# Designing an antibody Fv against an XRE family transcriptional regulator

The target was an XRE family transcriptional regulator from Bacillota, possibly a single domain of it: MISYKPFQKLLIDRDIKKQELLKLTGISSATMAKLNTNEYVSLEVIDKICSVLNCQPGDLLEHIPEQNDR

The starting Fv (heavy chain H: and light chain L:, each numbered sequentially; target residues carry no prefix) was: VH: QVQLVESGGGLVKPGGSLRLSCAASGFTFKRYQMTWIRQAPGQGLEWVSYIFPFGGVSYYADSVKGRFTISRDNAKNSLFLQMNSLRVEDTAVYYCARVGFGTFGLVWGQGTTVTVSS VL: DIQMTQSPSSLSASVGDRVTITCRASQSVSKYLNWYQQKPGKAPKLLIYAASNLESGVPSRFSGSGSGTDFTLTISSLQPEDFATYYCQQHKSLKTFTFGQGTRLEIK

Structure prediction before any mutation:
Amino acid sequence: MISYKPFQKLLIDRDIKKQELLKLTGISSATMAKLNTNEYVSLEVIDKICSVLNCQPGDLLEHIPEQNDR
Amino acid sequence: QVQLVESGGGLVKPGGSLRLSCAASGFTFKRYQMTWIRQAPGQGLEWVSYIFPFGGVSYYADSVKGRFTISRDNAKNSLFLQMNSLRVEDTAVYYCARVGFGTFGLVWGQGTTVTVSS
Amino acid sequence: DIQMTQSPSSLSASVGDRVTITCRASQSVSKYLNWYQQKPGKAPKLLIYAASNLESGVPSRFSGSGSGTDFTLTISSLQPEDFATYYCQQHKSLKTFTFGQGTRLEIK
Repeated sequence: MISYKPFQKLLIDRDIKKQELLKLTGISSATMAKLNTNEYVSLEVIDKICSVLNCQPGDLLEHIPEQNDR
Repeated sequence: QVQLVESGGGLVKPGGSLRLSCAASGFTFKRYQMTWIRQAPGQGLEWVSYIFPFGGVSYYADSVKGRFTISRDNAKNSLFLQMNSLRVEDTAVYYCARVGFGTFGLVWGQGTTVTVSS
Repeated sequence: DIQMTQSPSSLSASVGDRVTITCRASQSVSKYLNWYQQKPGKAPKLLIYAASNLESGVPSRFSGSGSGTDFTLTISSLQPEDFATYYCQQHKSLKTFTFGQGTRLEIK
């Protein structure tokens, strides 16, 4: 799965509220909800966030290896 | 190579208006945050405004809010600063600058001089 | 607002001297701090980004250090072309950029 915990930490480090980020990026509140719950988002969303936060995709997300379940 | 060329400076009376332009080349302009910074004679650097690449969201220093408007035309690789209700304290060299990717390091133009005087 | 205070405001030194300029933030800016050099009649030029990383093309006699609230720019052996005004700049908040008031470095 993909975790956006790095993204959440970067917002805190930059002192940026989520509502302000929505304004800056133009992403929807529904997309922000997906980021908060580690759901998949498009690379276009990642690109917009990177452009606003002036960072790389690897600063926003990390891969969490799946647990064995079959 | 990155080039930023400002124009539109001049002498204007208090209460007047000027429009500054910045022609950009050597980079993909539409992808970058852009900013204006000014420097009064013999003084330090003061940030004025910047504009984000998406939707034209912009921020202003309190000293210019309501009087200045930053805008961009991505098709023409151009940044603008509309300055209204000019005051003597707005007298400065105005620099256009590109906000560097990853670093927030500014790449500056040569500046254009605005003089507000009776 | 995050205030940036540079010390000293001006400094006289000779070619070959080691020079240290400090920058203090009123609250932590982490390592979101850049240093610029400005010569009279010219636009500022980026020297150091992220507190300690040398910009491409900048001589290795320049170095930066610090994080949080206290930052230092060091020139290990002054050259004639280094006499200029130096500015620190924080960019922690995306709403504003704040510059220090500048440090003017003069030839002794």

All structures and binding changes here were computed by a model, not observed in an experiment.

## L:H91D

The first design, L:H91D in CDR-L3, gave a predicted loss. L:H91 had hydrogen-bonded to target R14 through both its backbone and its side chain, whereas the aspartate only grazed R14. An acid beside an arginine looks attractive, but no salt bridge formed. The shorter side chain probably could not reproduce the histidine's geometry.

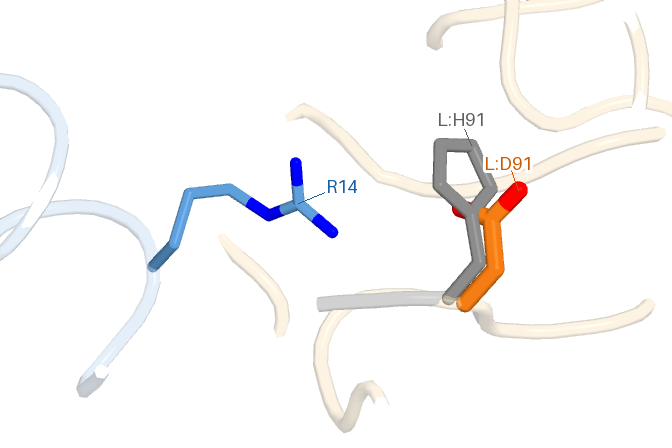
L:H91D beside target R14, with the old side chain in gray, the new one in orange and target residues in blue. Dashes in these pictures mark polar contacts in a single prediction; some don't hold up in repeat predictions, and the text doesn't count them.

## H:G55M

Putting methionine at H:55 in CDR-H2 produced a predicted gain, and this became the working design. The glycine had made no stable contact, while H:M55 packed against L24 and G26, where a target helix runs into a loop. A flexible, nonpolar side chain suits such an edge, and the added packing apparently outweighed H:F104 losing contact with L53.

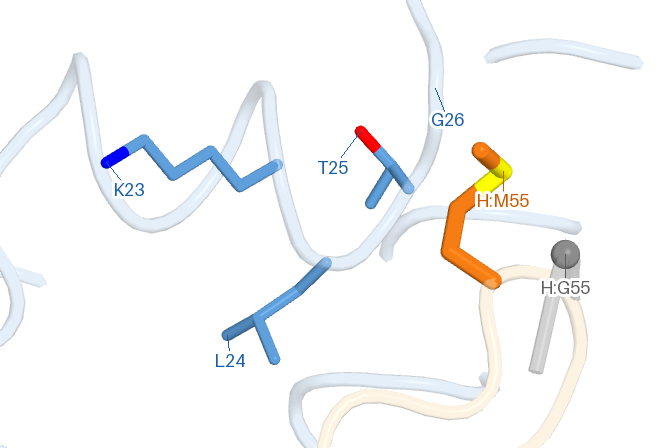
H:G55M with target K23, L24, T25 and G26.

## H:T103G

H:T103G in CDR-H3 came out as a predicted loss. Neither threonine nor glycine touched the target consistently, yet hydrogen bonds disappeared elsewhere: H:Q33 to the S51 backbone, the H:G102 backbone to N54, and L:H91 to R14. Threonine restricts a backbone far more than glycine does, so it may have been holding the loop in shape.

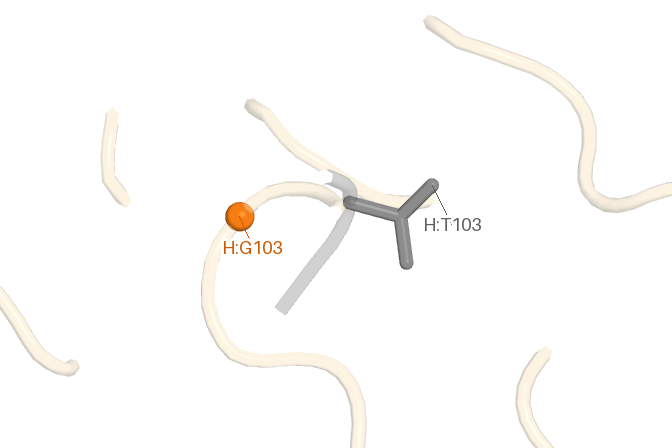
H:T103G, with no target residue near enough to draw.

## H:P53Y

A large predicted loss followed H:P53Y in CDR-H2. The proline had only brushed L24 and S51, whereas the tyrosine packed against S51 and hydrogen-bonded to it. L:L94 also picked up V52. However, H:R31 lost its salt bridge to D47 and its hydrogen bond to S51, and H:Q33 lost its bond to the V52 backbone. The bulky ring may have made its own contacts by displacing its neighbours.

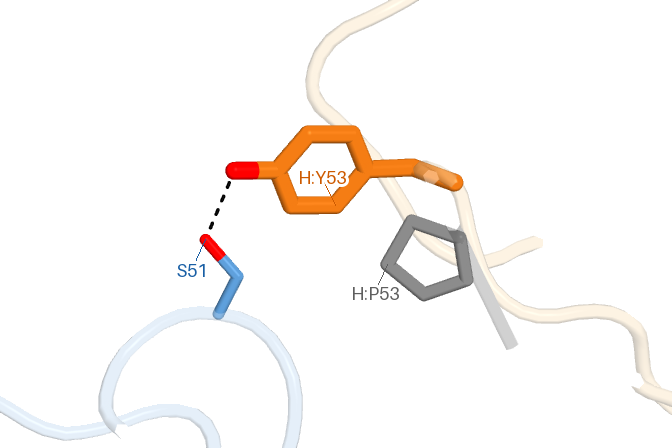
H:P53Y next to target S51.

## H:F54T/Y59S/F101L and L:K95R

Together, these four substitutions brought a large predicted loss. H:F54 had rested on K48, S51 and V52, and H:Y59 had hydrogen-bonded to E20, but neither smaller replacement held a contact. H:L101 skimmed N54 much as the phenylalanine had. L:R95 kept the salt bridge to E20 without the lysine's packing. The bond from H:R31 to S51 and the packing of H:M55 on L24 also went.

Shrinking the CDR-H2 side chains is a plausible cause, although the combined design cannot assign blame to any one substitution.

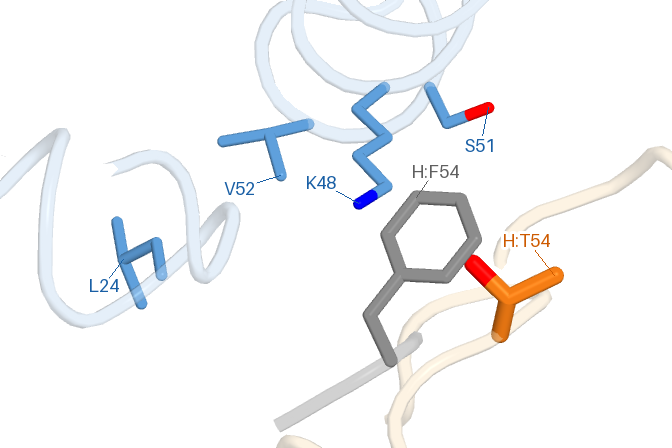
H:F54T with target L24, K48, S51 and V52.

## L:Y32V

Replacing L:Y32 in CDR-L1 with valine led to a predicted loss. The tyrosine had lain against D13 and R14 and hydrogen-bonded to D13, while valine reached neither. L:H91 and L:K92 also lost their hydrogen bonds to R14. The ring probably steadied the long arginine side chain where CDR-L3 could engage it.

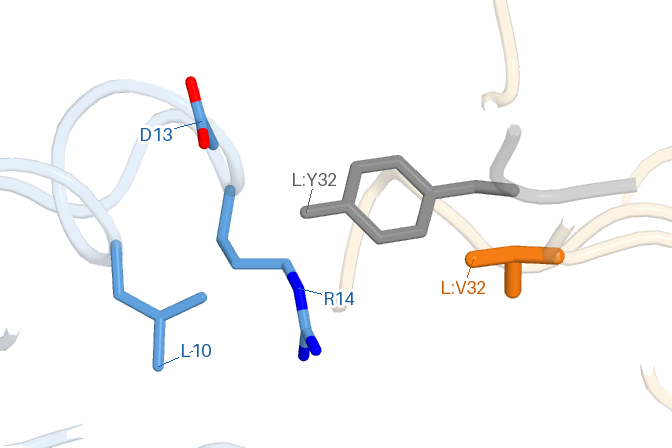
L:Y32V near target L10, D13 and R14.

## H:G100P

For H:G100P in CDR-H3, the result was a predicted loss. The glycine backbone had hydrogen-bonded to N54, but proline barely met that residue. H:G102 lost its own backbone bond to N54, and H:F104 came away from R14 and N54. A new H:Q33 bond to N54 and packing of L:K92 on R14 did not compensate. Proline has no backbone NH and allows few conformations, either of which could hurt a loop that binds through its main chain.

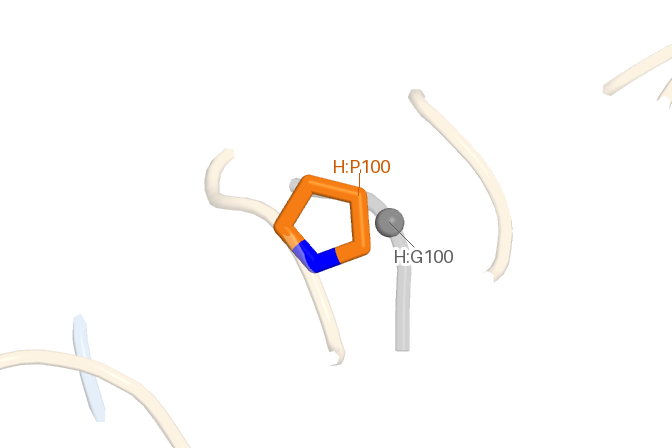
H:G100P, with no target residue within drawing range.

## H:P53L/F54I/V57I/F101Y

This combination delivered a predicted gain and became the working design. In CDR-H2, H:L53 packed on S51, which proline had hardly touched. H:I54 kept the phenylalanine's contacts with K48, S51 and V52 and added T25, while H:I57 stayed on L24. In CDR-H3, where H:F101 had only grazed N54, H:Y101 hydrogen-bonded to the C55 backbone and packed on Q56.

The aliphatic side chains may have fitted the helical surface more closely, and tyrosine supplied a hydroxyl that phenylalanine lacks, but their contributions were not separated. H:R31 lost its links to D47 and S51, so those were evidently not essential.

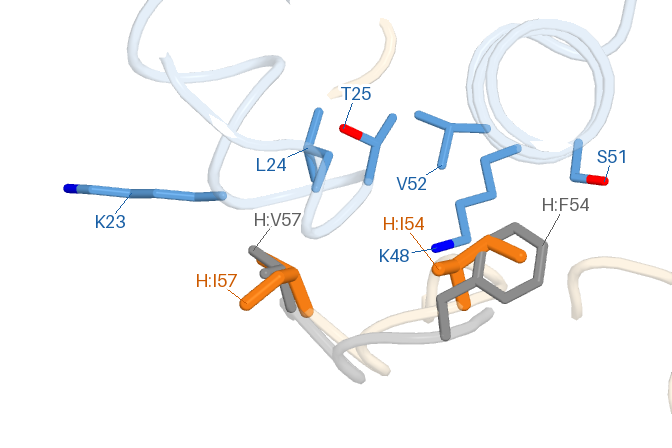
H:F54I/V57I with target K23, L24, T25, K48, S51 and V52.

## H:Q33N

Shortening H:Q33 in CDR-H1 to asparagine gave a predicted loss. Glutamine had hydrogen-bonded to the backbones of both S51 and V52, but asparagine reached only S51. H:I54 also slipped off V52, although H:Y101 gained packing on C55. The amide was unchanged, so the missing methylene seems to have left it too short to span this helix end.

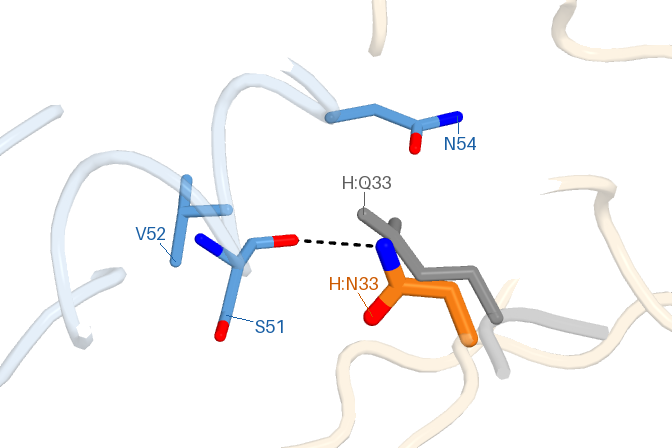
H:Q33N with target S51, V52 and N54.

## H:I54Y

The model returned a predicted loss for H:I54Y. Tyrosine retained the isoleucine's packing on T25, K48 and V52 but not on S51. H:M55 left L24 and T25, and H:Q33 lost its bond to the S51 backbone. In exchange, H:R31 regained D47, H:G102 made a backbone-to-backbone bond with N54, and H:F104 packed on L53. The larger side chain appears to have shifted the interface at the expense of more useful contacts.

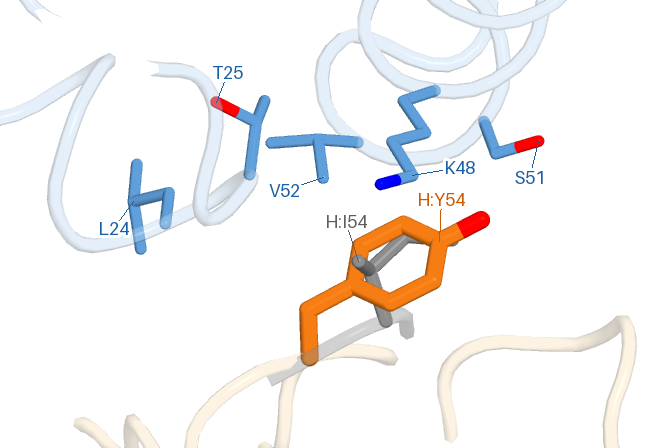
H:I54Y with target L24, T25, K48, S51 and V52.

## H:T103G on the H:Y101 background

Applied to the updated working design, H:T103G was again a predicted loss. As before, neither residue had a stable target contact, and the H:Q33 bond to S51 disappeared. This time H:Y101 also lost its bond to the C55 backbone and its packing on Q56. The repetition supported an indirect role for the threonine in positioning CDR-H3.

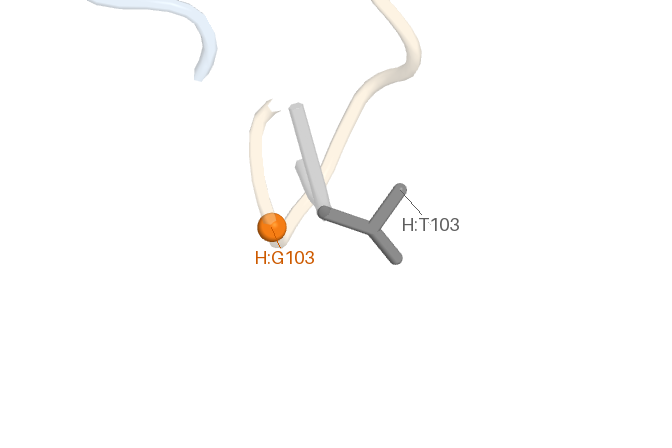
H:T103G on the H:Y101 background, with no target residue close enough to show.

## H:I54F/M55Q/I57V and L:K95S

These substitutions added up to a predicted loss. H:F54 touched the same residues as isoleucine, and H:V57 kept L24 while adding K23. H:Q55 held only G26, giving up the methionine's packing on L24 and T25, and L:S95 lost the lysine's contacts with E20. Elsewhere, H:Q33 released S51, H:Y101 stopped packing on Q56, and L:L94 left R14.

A polar amide is probably a poorer partner for L24 than methionine, but with four simultaneous changes the cause remained uncertain.

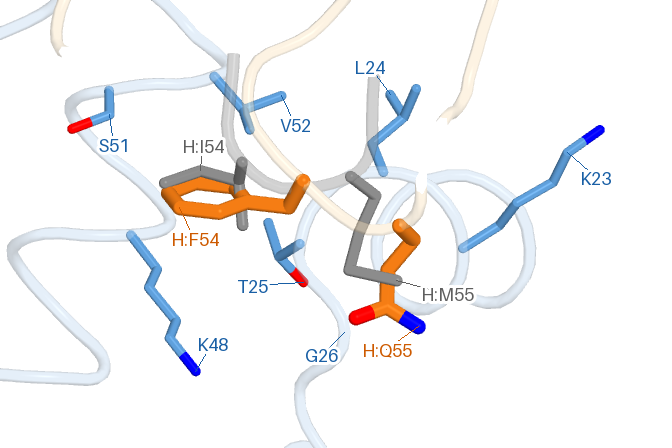
H:I54F/M55Q with target K23, L24, T25, G26, K48, S51 and V52.

## L:K95G

L:K95G in CDR-L3 yielded a predicted gain and was carried into the working design. The lysine had packed against E20 and formed a salt bridge with it. Glycine made no lasting contact, and L:L94 also lost its packing on R14, so the contacts do not explain the gain. Exposed salt bridges often contribute little, and glycine may have eased the loop's backbone, but that is conjecture.

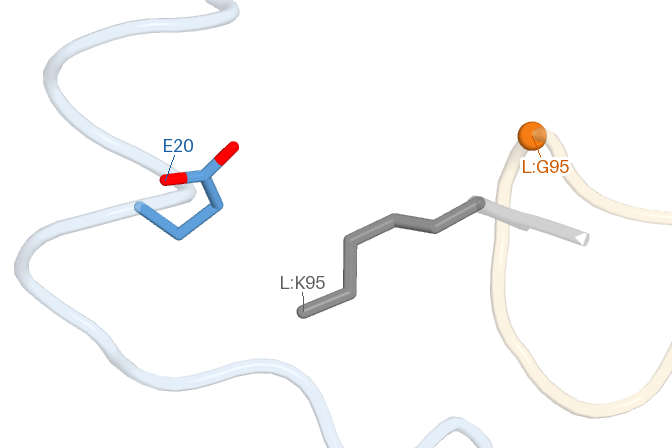
L:K95G near target E20.

## H:I54Y on the L:G95 background

With L:G95 in place, H:I54Y still gave a predicted loss. The tyrosine now matched all of the isoleucine's partners: T25, K48, S51 and V52. Even so, H:M55 again left L24 and T25, and H:Q33 again lost S51. The cost of the ring therefore seemed to lie in disturbing its neighbours.

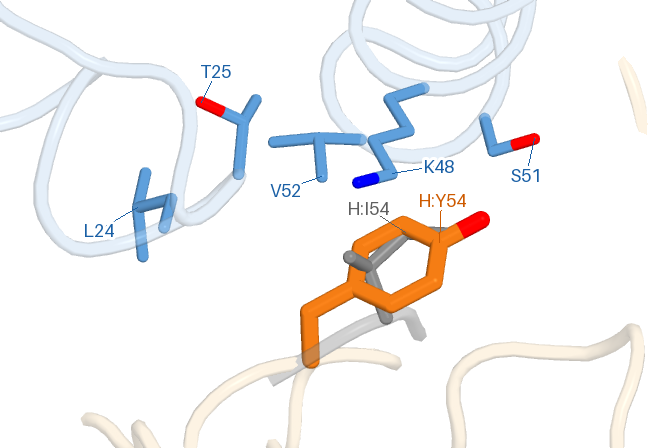
H:I54Y on the L:G95 background, with target L24, T25, K48, S51 and V52.

## H:Q33N on the L:G95 background

Here H:Q33N caused a large predicted loss. Asparagine once more kept the S51 backbone bond and missed V52. H:I54 lost V52, H:M55 lost L24, and H:Y101 lost its hydrogen bond to Q56. New contacts from H:Y101 and H:G102 to N54 did not make up for this. The glutamine's reach may have helped seat both CDR-H2 and CDR-H3.

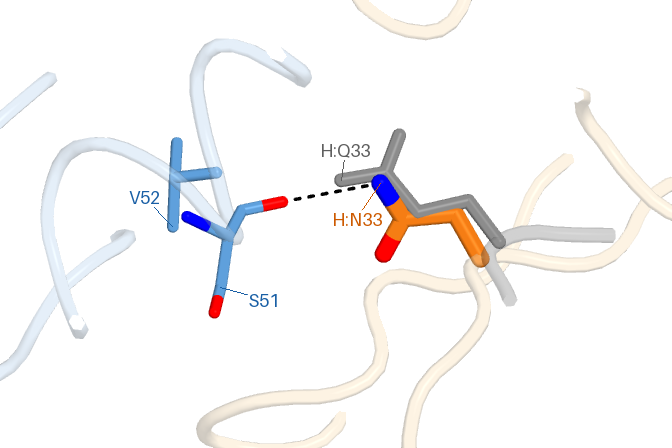
H:Q33N on the L:G95 background, with target S51 and V52.

## The final design

The best design carried H:P53L/F54I/G55M/V57I/F101Y and L:K95G. It showed a large predicted gain over the start, with a confidently modelled interface.

Its sequence was: VH: QVQLVESGGGLVKPGGSLRLSCAASGFTFKRYQMTWIRQAPGQGLEWVSYIFLIMGISYYADSVKGRFTISRDNAKNSLFLQMNSLRVEDTAVYYCARVGYGTFGLVWGQGTTVTVSS VL: DIQMTQSPSSLSASVGDRVTITCRASQSVSKYLNWYQQKPGKAPKLLIYAASNLESGVPSRFSGSGSGTDFTLTISSLQPEDFATYYCQQHKSLGTFTFGQGTRLEIK

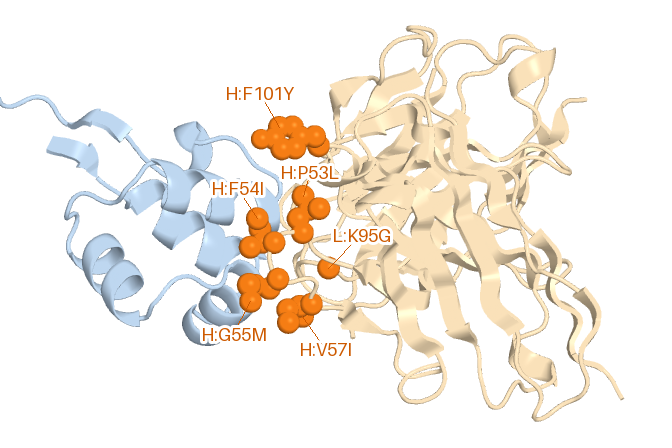
The whole final complex, with the target in pale blue, the binder in pale orange and side chains that differ from the start as orange spheres.

## What this target wants from a binder

The predictions favored nonpolar CDR-H2 side chains over the surface formed by L24, T25, G26, K48, S51 and V52. Methionine at H:55 helped on its own, while H:L53, H:I54 and H:I57 succeeded as part of a group, alongside the retained H:F52. Tyrosine was disfavored at both H:53 and H:54.

From S51 to Q56, the model preferred well-placed hydrogen bonds. H:33 needed glutamine's length to reach the S51 and V52 backbones, H:G100 and H:G102 met N54 through their main chains, and H:Y101 engaged C55 and Q56. Proline at H:100 and glycine at H:103 were best avoided, even though H:103 made no steady contact itself.

Around D13 and R14, the predictions favored keeping the rings of L:Y32 and L:H91, with H:F104 also packing on R14. Charge pairing mattered less than one might expect: aspartate at L:91 did not help, and the best design had no salt bridge to either D47 or E20, meeting E20 through a hydrogen bond from H:Y59.